# Mutating a minibinder against a probable chorismate pyruvate-lyase

The target was a probable chorismate pyruvate-lyase from Gammaproteobacteria, possibly one domain of the full protein: MYALQPLGYHPKESNWQDYHHFTSSQLPGKVRPWLLDRGSLTQRLIKSSKGQFKVQVLSQQWQRPRLSEATLLGLQHREMAIIREVALLCAGQPWVFARSVIPASSLVGRLRRLRKFNDSSLGEMLFRDPSMRRYPFQIAAIDGQSPQLPASMQASGQLWGRRCRFELAARPIMVSEIFLPDFIP

The starting design was a 65-residue minibinder: MKKNEDLDPMEVFKLAQKLIQENKDKIKSLRDFYEIIKKEGLTEEQIIWGMAWFIIISYIEGYLN

Predicted structure:
Amino acid sequence: MYALQPLGYHPKESNWQDYHHFTSSQLPGKVRPWLLDRGSLTQRLIKSSKGQFKVQVLSQQWQRPRLSEATLLGLQHREMAIIREVALLCAGQPWVFARSVIPASSLVGRLRRLRKFNDSSLGEMLFRDPSMRRYPFQIAAIDGQSPQLPASMQASGQLWGRRCRFELAARPIMVSEIFLPDFIP
Amino acid sequence: MKKNEDLDPMEVFKLAQKLIQENKDKIKSLRDFYEIIKKEGLTEEQIIWGMAWFIIISYIEGYLN
Repeated sequence: MYALQPLGYHPKESNWQDYHHFTSSQLPGKVRPWLLDRGSLTQRLIKSSKGQFKVQVLSQQWQRPRLSEATLLGLQHREMAIIREVALLCAGQPWVFARSVIPASSLVGRLRRLRKFNDSSLGEMLFRDPSMRRYPFQIAAIDGQSPQLPASMQASGQLWGRRCRFELAARPIMVSEIFLPDFIP
Repeated sequence: MKKNEDLDPMEVFKLAQKLIQENKDKIKSLRDFYEIIKKEGLTEEQIIWGMAWFIIISYIEGYLN
């Protein structure tokens, strides 16, 4: 299985590309409006499921992010991060697998430089526009057998995912969502 | 008084989750959550950890619009 790999390609990750690399015709019509929606995915899921929405936490632990995640986050190496994985359930069915990555460097060490400001500056820093930044989406076609999915969610065929880098007070975090086979909005 | 100042990021996330559940009718913005969590005897670093977690939860799990 690992006989030949492209230089620079991580064999267990999908090919994540900025959203502008895709024409509308390349994205399946069912998921396209969801992949490109800049609004709240979850509010849209709640509405689409008529309020039958539940979050199932699958894991929350320290782990190393994947290589492409570290690259998106601007990390020099795959440092430890708090990684949270959930299933977003609509009418009891898993519609979305979501993964969040908060690098250790976003949680530790860098806060001490910020403490050189006066005590009243934390609130001002957090809520001064723009204290939170949202980067353009990356999109990928996801092999249904990809190890990027929990084993219980693997499927035949191809799925689609998106991910986004956020910054709170210049501290990068990442969220990704993969639309699962039961996703029927 | 700063009993919470030694909490690690995972413990702060658990505290943040508890605060959201206890105050869900009062929290309508990032600032509302900030006003709640800043009263918990946390350091400024810990408050930023809780705010980052709240943003993720709001984005993924639909706590805010």

The site combined hydrophobic strand residues of the target, such as I82, I102 and V175, with helical ones, such as L107, L111, L122 and F127. The binder's fourth helix supplied most of the contacts, including a salt bridge to target R84, with support from the second and third helices.

All structures and binding outcomes here are computational predictions, not assay results. Each candidate was made from, and compared with, the best design so far, called the parent sequence.

## E44R

E44R improved predicted binding. The original glutamate, early in the binder's fourth helix, rested against target L122. Arginine instead formed a salt bridge with target D119, hydrogen-bonded to the target backbone at F117 and N118, and lay against R115 and N118. Nearby, binder E45 gained a salt bridge to target R115.

A long, positive side chain probably suited this spot because it could reach both an acid and backbone carbonyls. E44R was carried forward.

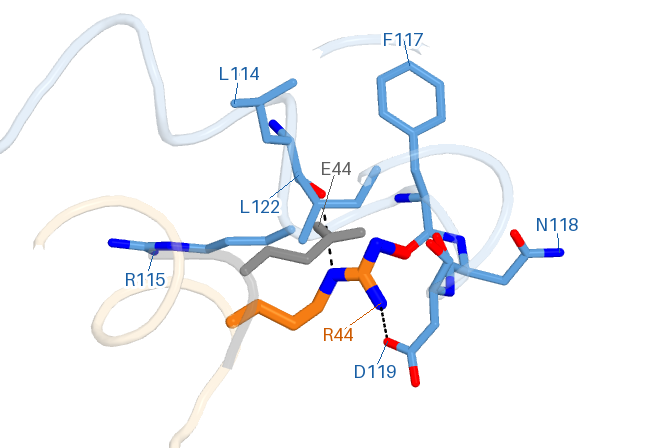
E44R, with the old side chain in gray, the new one in orange, and target residues including R115, F117, N118 and D119 in blue. These views use one predicted model apiece and draw its polar contacts as dashes; the description keeps to bonds found in a majority of the models.

## P9K+F13Y+I47T

With P9K+F13Y+I47T, predicted binding suffered. In the second helix, lysine gave up proline's contact with target L107 and only grazed L111, while tyrosine kept phenylalanine's contacts with target I82 and L107. In the fourth helix, threonine lost isoleucine's faint contact with target L122.

The binder shifted, and its R44 lost some of its hold. Extra polarity beside hydrophobic target residues may have hurt, but no single mutation could be blamed. The parent sequence stayed.

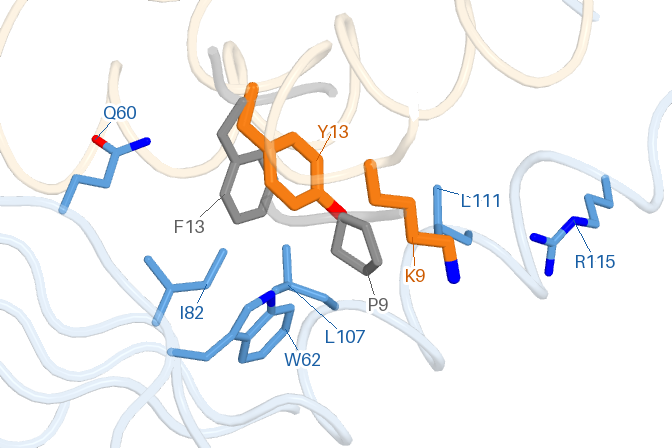
F13Y and P9K, with target residues including I82, L107 and L111.

## F13D+Q17D+A52L

The computed effect of F13D+Q17D+A52L, judged against the parent sequence, was an improvement. Binder F13 had leaned on target I82 and L107, whereas aspartate hydrogen-bonded to target Q60 and formed a salt bridge with R84. One helical turn along, Q17D turned a hydrogen bond with that same arginine into a salt bridge. In the fourth helix, A52 had only brushed target L168, while leucine settled against L168 and R171 as the binder moved.

Both charge pairing and fuller packing could have helped, and their contributions were not separated. All three mutations joined the parent sequence.

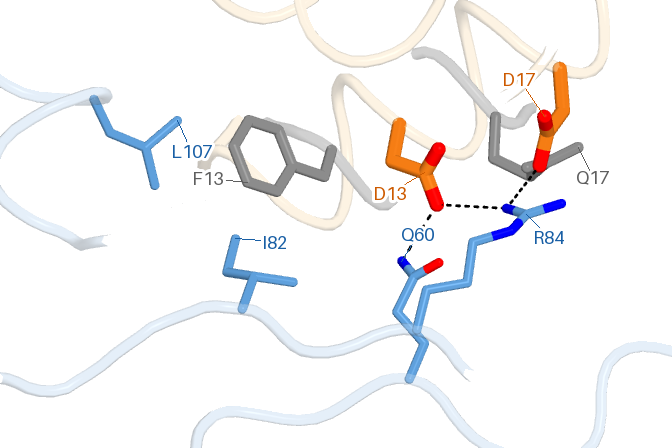
F13D and Q17D, with target Q60, I82, R84 and L107.

## E45D

The E45D candidate outperformed the parent sequence in predicted binding. Glutamate at this fourth-helix position had paired with target R171. Aspartate, one carbon shorter, paired with target R115 and touched L111.

The binder repositioned, bringing its I48 against target L111 and R115 and letting its R44 hydrogen-bond to the R115 backbone. In exchange, binder P9 left target L107, and binder Y34 left target L122 and G123. Since the charge was unchanged, the shorter reach probably favored this new seating. E45D was kept.

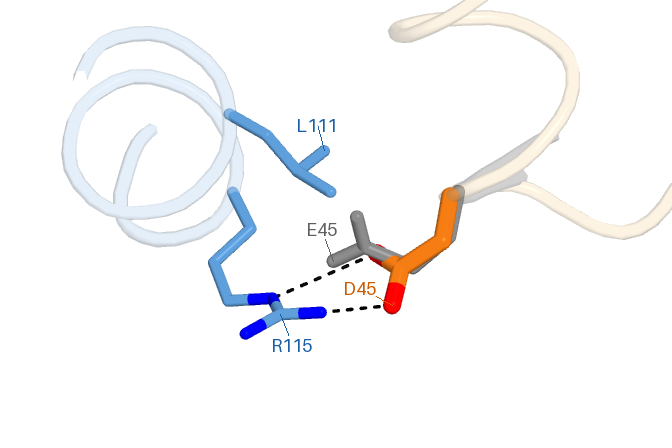
E45D, with target L111 and R115 and the old binder laid onto the new pose.

## W49T

For W49T, the prediction was impaired binding. The fourth-helix tryptophan had spread across target W62, L107 and V108, but threonine reached only L107. The binder shifted, losing the salt bridge from its D17 to target R84 and the backbone hydrogen bonds made by its R44. Threonine was probably too small for this hydrophobic patch, and W49 stayed.

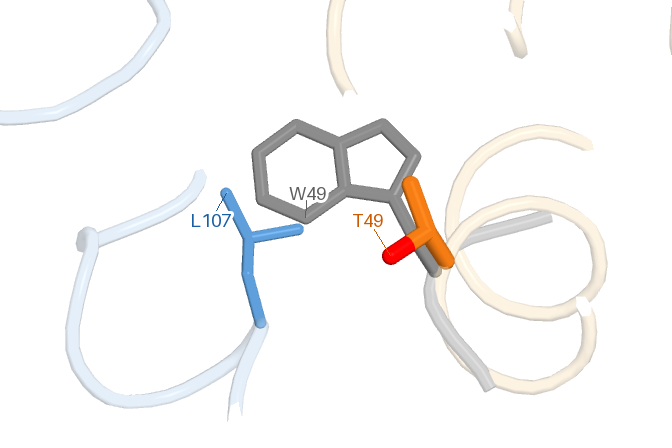
W49T, with target L107 and the old binder laid onto the new pose.

## L64F

Modelled binding under L64F was impaired. Leucine, in the binder's C-terminal loop, had no lasting contact with the target, whereas phenylalanine lay against target M132, R133, R134 and F166.

However, the binder moved, separating its D45 from target L111 and R115 and its I48 from L111. The gain at the tail apparently did not repay the loss at the other end of the fourth helix. The mutation was dropped.

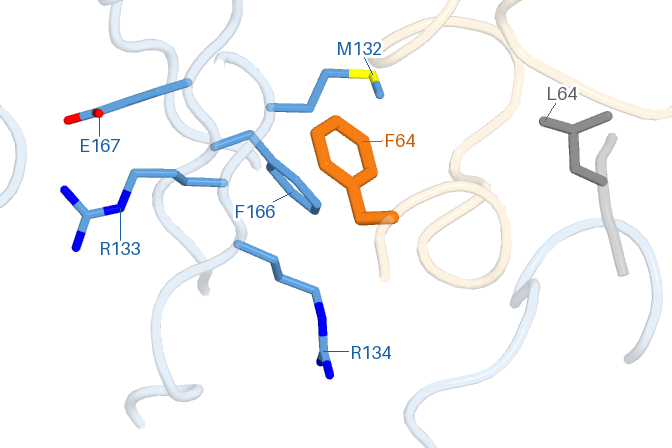
L64F, with target residues including M132, R134 and F166 and the old binder overlaid on the new pose.

## W53F

W53F sharply impaired predicted binding. From the middle of the fourth helix, tryptophan had covered target strand residues Q60, I82, R84 and I102. With phenylalanine, the binder could not be placed reliably, so there were no new contacts to interpret. The size or shape of tryptophan's double ring probably mattered beyond simply being aromatic. W53 was retained.

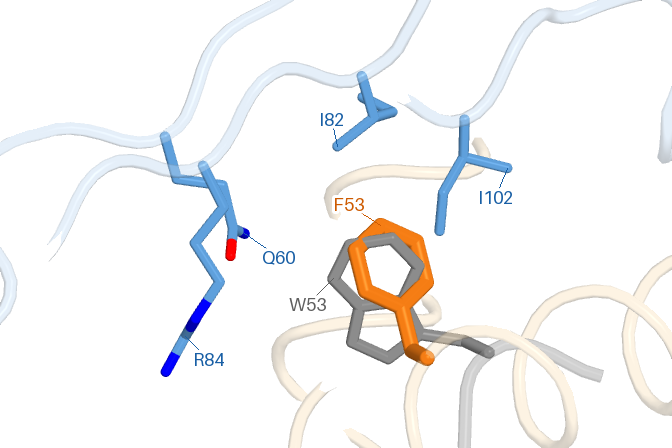
W53F, with target Q60, I82, R84 and I102.

## R44P+W49T+L64F

In the case of R44P+W49T+L64F, predicted binding suffered. Proline sat against target L122, giving up arginine's backbone hydrogen bonds and its salt bridge to target D119. Threonine again reached only target L107, and this time phenylalanine, like the leucine before it, found no stable partner.

The binder shifted, and its D45 lost the salt bridge to target R115. W49T and L64F had each hurt alone, so this candidate could not reveal proline's share. None was kept.

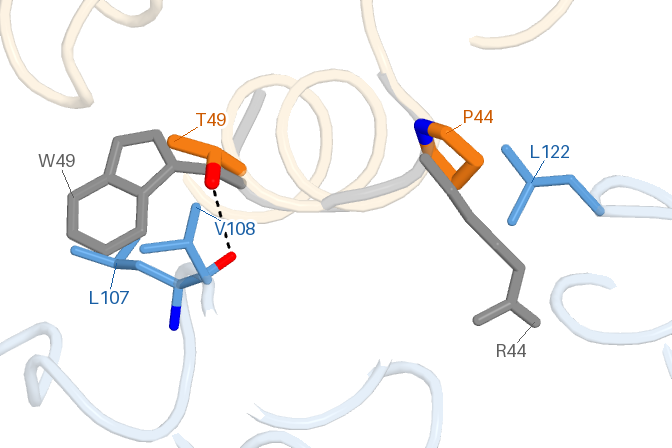
R44P and W49T, with target L107, V108 and L122 and the old binder overlaid on the new pose.

## E61S

Relative to the parent sequence, the effect of E61S was a reduction in predicted binding. At the end of the fourth helix, glutamate had formed a salt bridge with target R84 and a hydrogen bond from its backbone to target T42. Serine only skimmed target S40 and T42.

The pose changed too, pulling binder D45 away from target L111 and R115. A short, neutral side chain presumably could not replace the charge pairing, and E61 stayed.

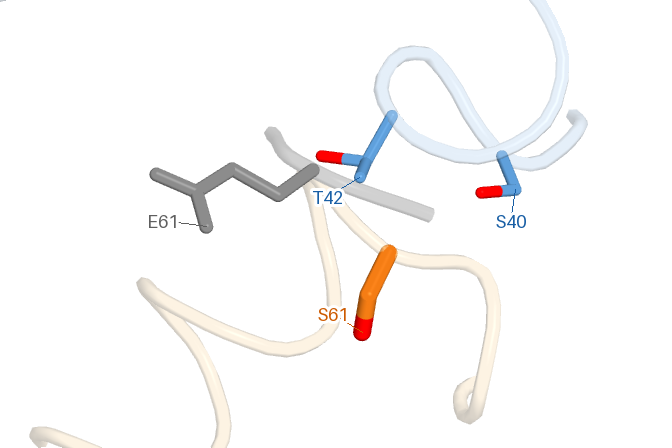
E61S, with target S40 and T42 and the old binder laid onto the new pose.

## L52I

The L52I candidate roughly matched the parent sequence in computed binding. In the parent's pose, this fourth-helix leucine nestled against target R110, L111 and L114, and isoleucine met the same residues. The patch seemed to accept either branching pattern in a hydrophobic side chain of this size. Leucine was retained.

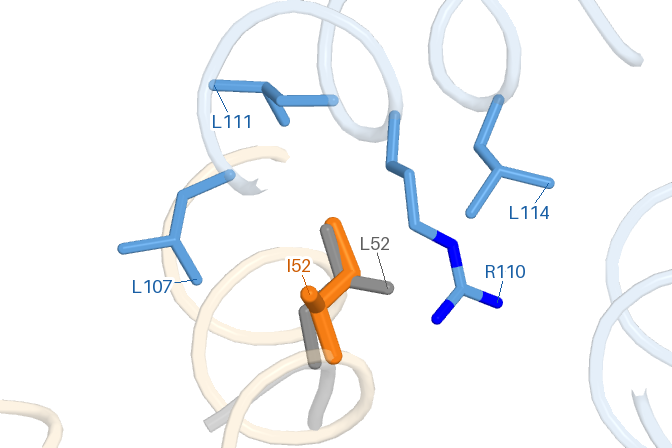
L52I, with target L107, R110, L111 and L114.

## D13W+Y59H+Y63F

The prediction for D13W+Y59H+Y63F was much weaker binding. Binder D13 had only light contact with target Q60 and I82 in the parent, while tryptophan pressed against I82 and I102. In the fourth helix, Y59 had rested on target P130, M132 and L168, whereas histidine met F166 and V175 and hydrogen-bonded to E177. In the tail, Y63F lost faint contacts with target V55 and R84.

The binder shifted, breaking the salt bridge between its D17 and target R84. This result alone could not assign blame, and the parent sequence stayed.

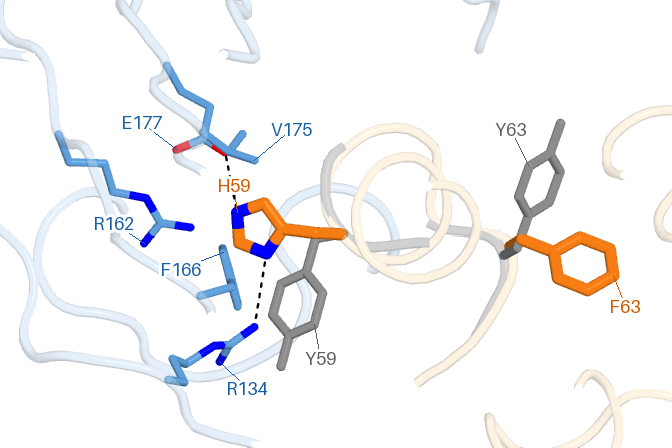
Y59H and Y63F, with target residues including F166, V175 and E177 and the old binder overlaid on the new pose.

## D13W

Predicted binding under D13W alone was severely impaired. Tryptophan lay against target Q60, I82 and I102, making more contact than aspartate had. But the binder moved: its M10 left target W62, its D17 lost target R84, and its R44 lost the hydrogen bond to the target's R115 backbone.

Binder W53 already covered those strand residues in the parent, so another bulky ring may have crowded the patch. D13W was enough to cause a large loss without Y59H or Y63F, though that did not show them to be harmless. D13 stayed.

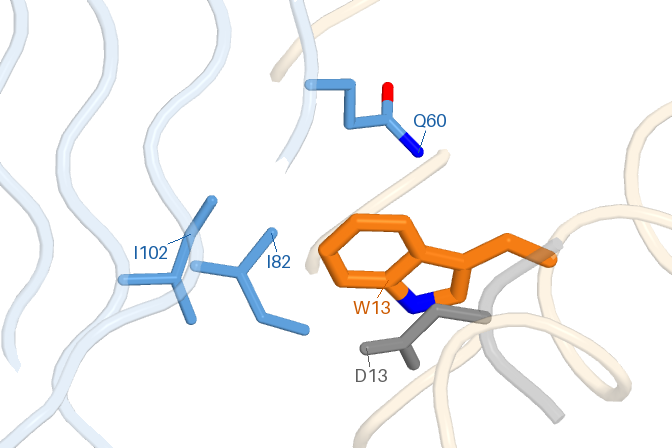
D13W, with target Q60, I82 and I102.

## R44P

R44P by itself greatly impaired modelled binding. Proline made only glancing contact with target L114, F117 and L122, replacing arginine's bonds to target D119 and the backbone of R115 and F117. Binder W49 also lost contact with target W62 and V108.

Proline has neither a charge nor a hydrogen-bond donor, which probably accounted for much of the loss. The contacts did not explain why it fared worse alone than alongside W49T+L64F. R44 was retained.

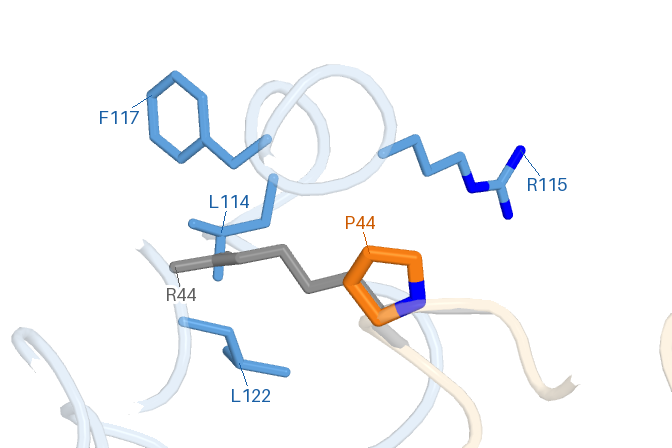
R44P, with target L114, R115, F117 and L122 and the old binder laid onto the new pose.

## I60V

With I60V, predicted binding was essentially unaffected. Both isoleucine and valine, late in the fourth helix, rested on target V175, suggesting that isoleucine's extra carbon added little. The parent sequence was unchanged.

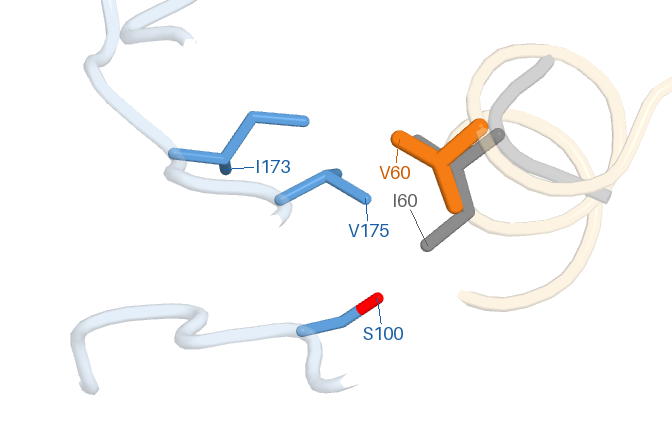
I60V, with target S100, I173 and V175.

## N65Q

The computed effect of N65Q on binding was about neutral. The binder's last residue only brushed target Q43, whether it was asparagine or glutamine. A longer amide apparently offered nothing new at this edge of the site, and N65 stayed.

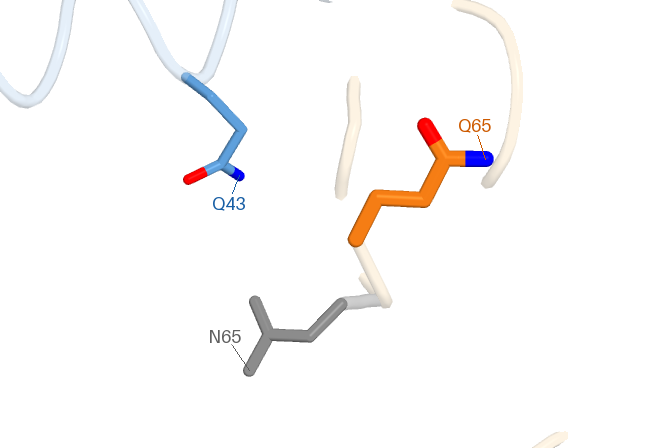
N65Q, with target Q43.

## M10L

The M10L candidate was about level with the parent sequence in predicted binding. Methionine in the second helix had lain across target Q60, Q61, W62 and I82, and leucine kept all but Q60. That similar hydrophobic coverage seemed sufficient, but the mutation was not carried forward.

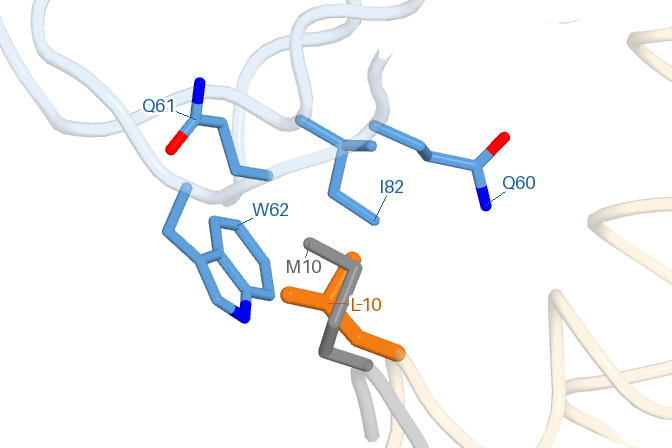
M10L, with target Q60, Q61, W62 and I82.

## The resulting design

The best design overall carried F13D+Q17D+E44R+E45D+A52L. Its predicted binding was far better than that of the starting design, and its interface was modelled with confidence.

Its sequence was: MKKNEDLDPMEVDKLADKLIQENKDKIKSLRDFYEIIKKEGLTRDQIIWGMLWFIIISYIEGYLN

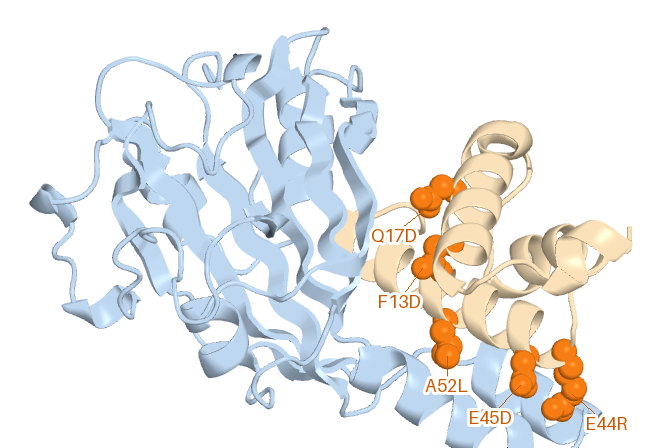
The whole final complex, with the target in pale blue, the binder in pale orange, and side chains that differ from the start as orange spheres.

## What this target wants from a binder

The predictions favored a hydrophobic fourth helix with charged anchors at both ends. Its core was built around two tryptophans: W49 against target W62, L107 and V108, and W53 across the target strands around I82 and I102. Other hydrophobic binder positions were more forgiving, accepting leucine or isoleucine at 52, isoleucine or valine at 60, and methionine or leucine at 10. Binder L30, R31 and Y34 added contact with target F127, but were never varied.

At one end of the fourth helix, the favored anchors were arginine at 44, reaching target D119 and the nearby backbone, and a short acid at 45, facing target R115. At the other end, binder E61 paired with target R84, joined by D17 from the second helix. Binder D13, D17 and L52 arrived together, so their individual benefits remained uncertain.

The predictions argued against shrinking either tryptophan, removing the acid at 61, or placing proline at 44, tryptophan at 13 or phenylalanine at 64. Those last two added local contact while disturbing the interface elsewhere, so a larger side chain is best judged by what happens to the whole binder's fit.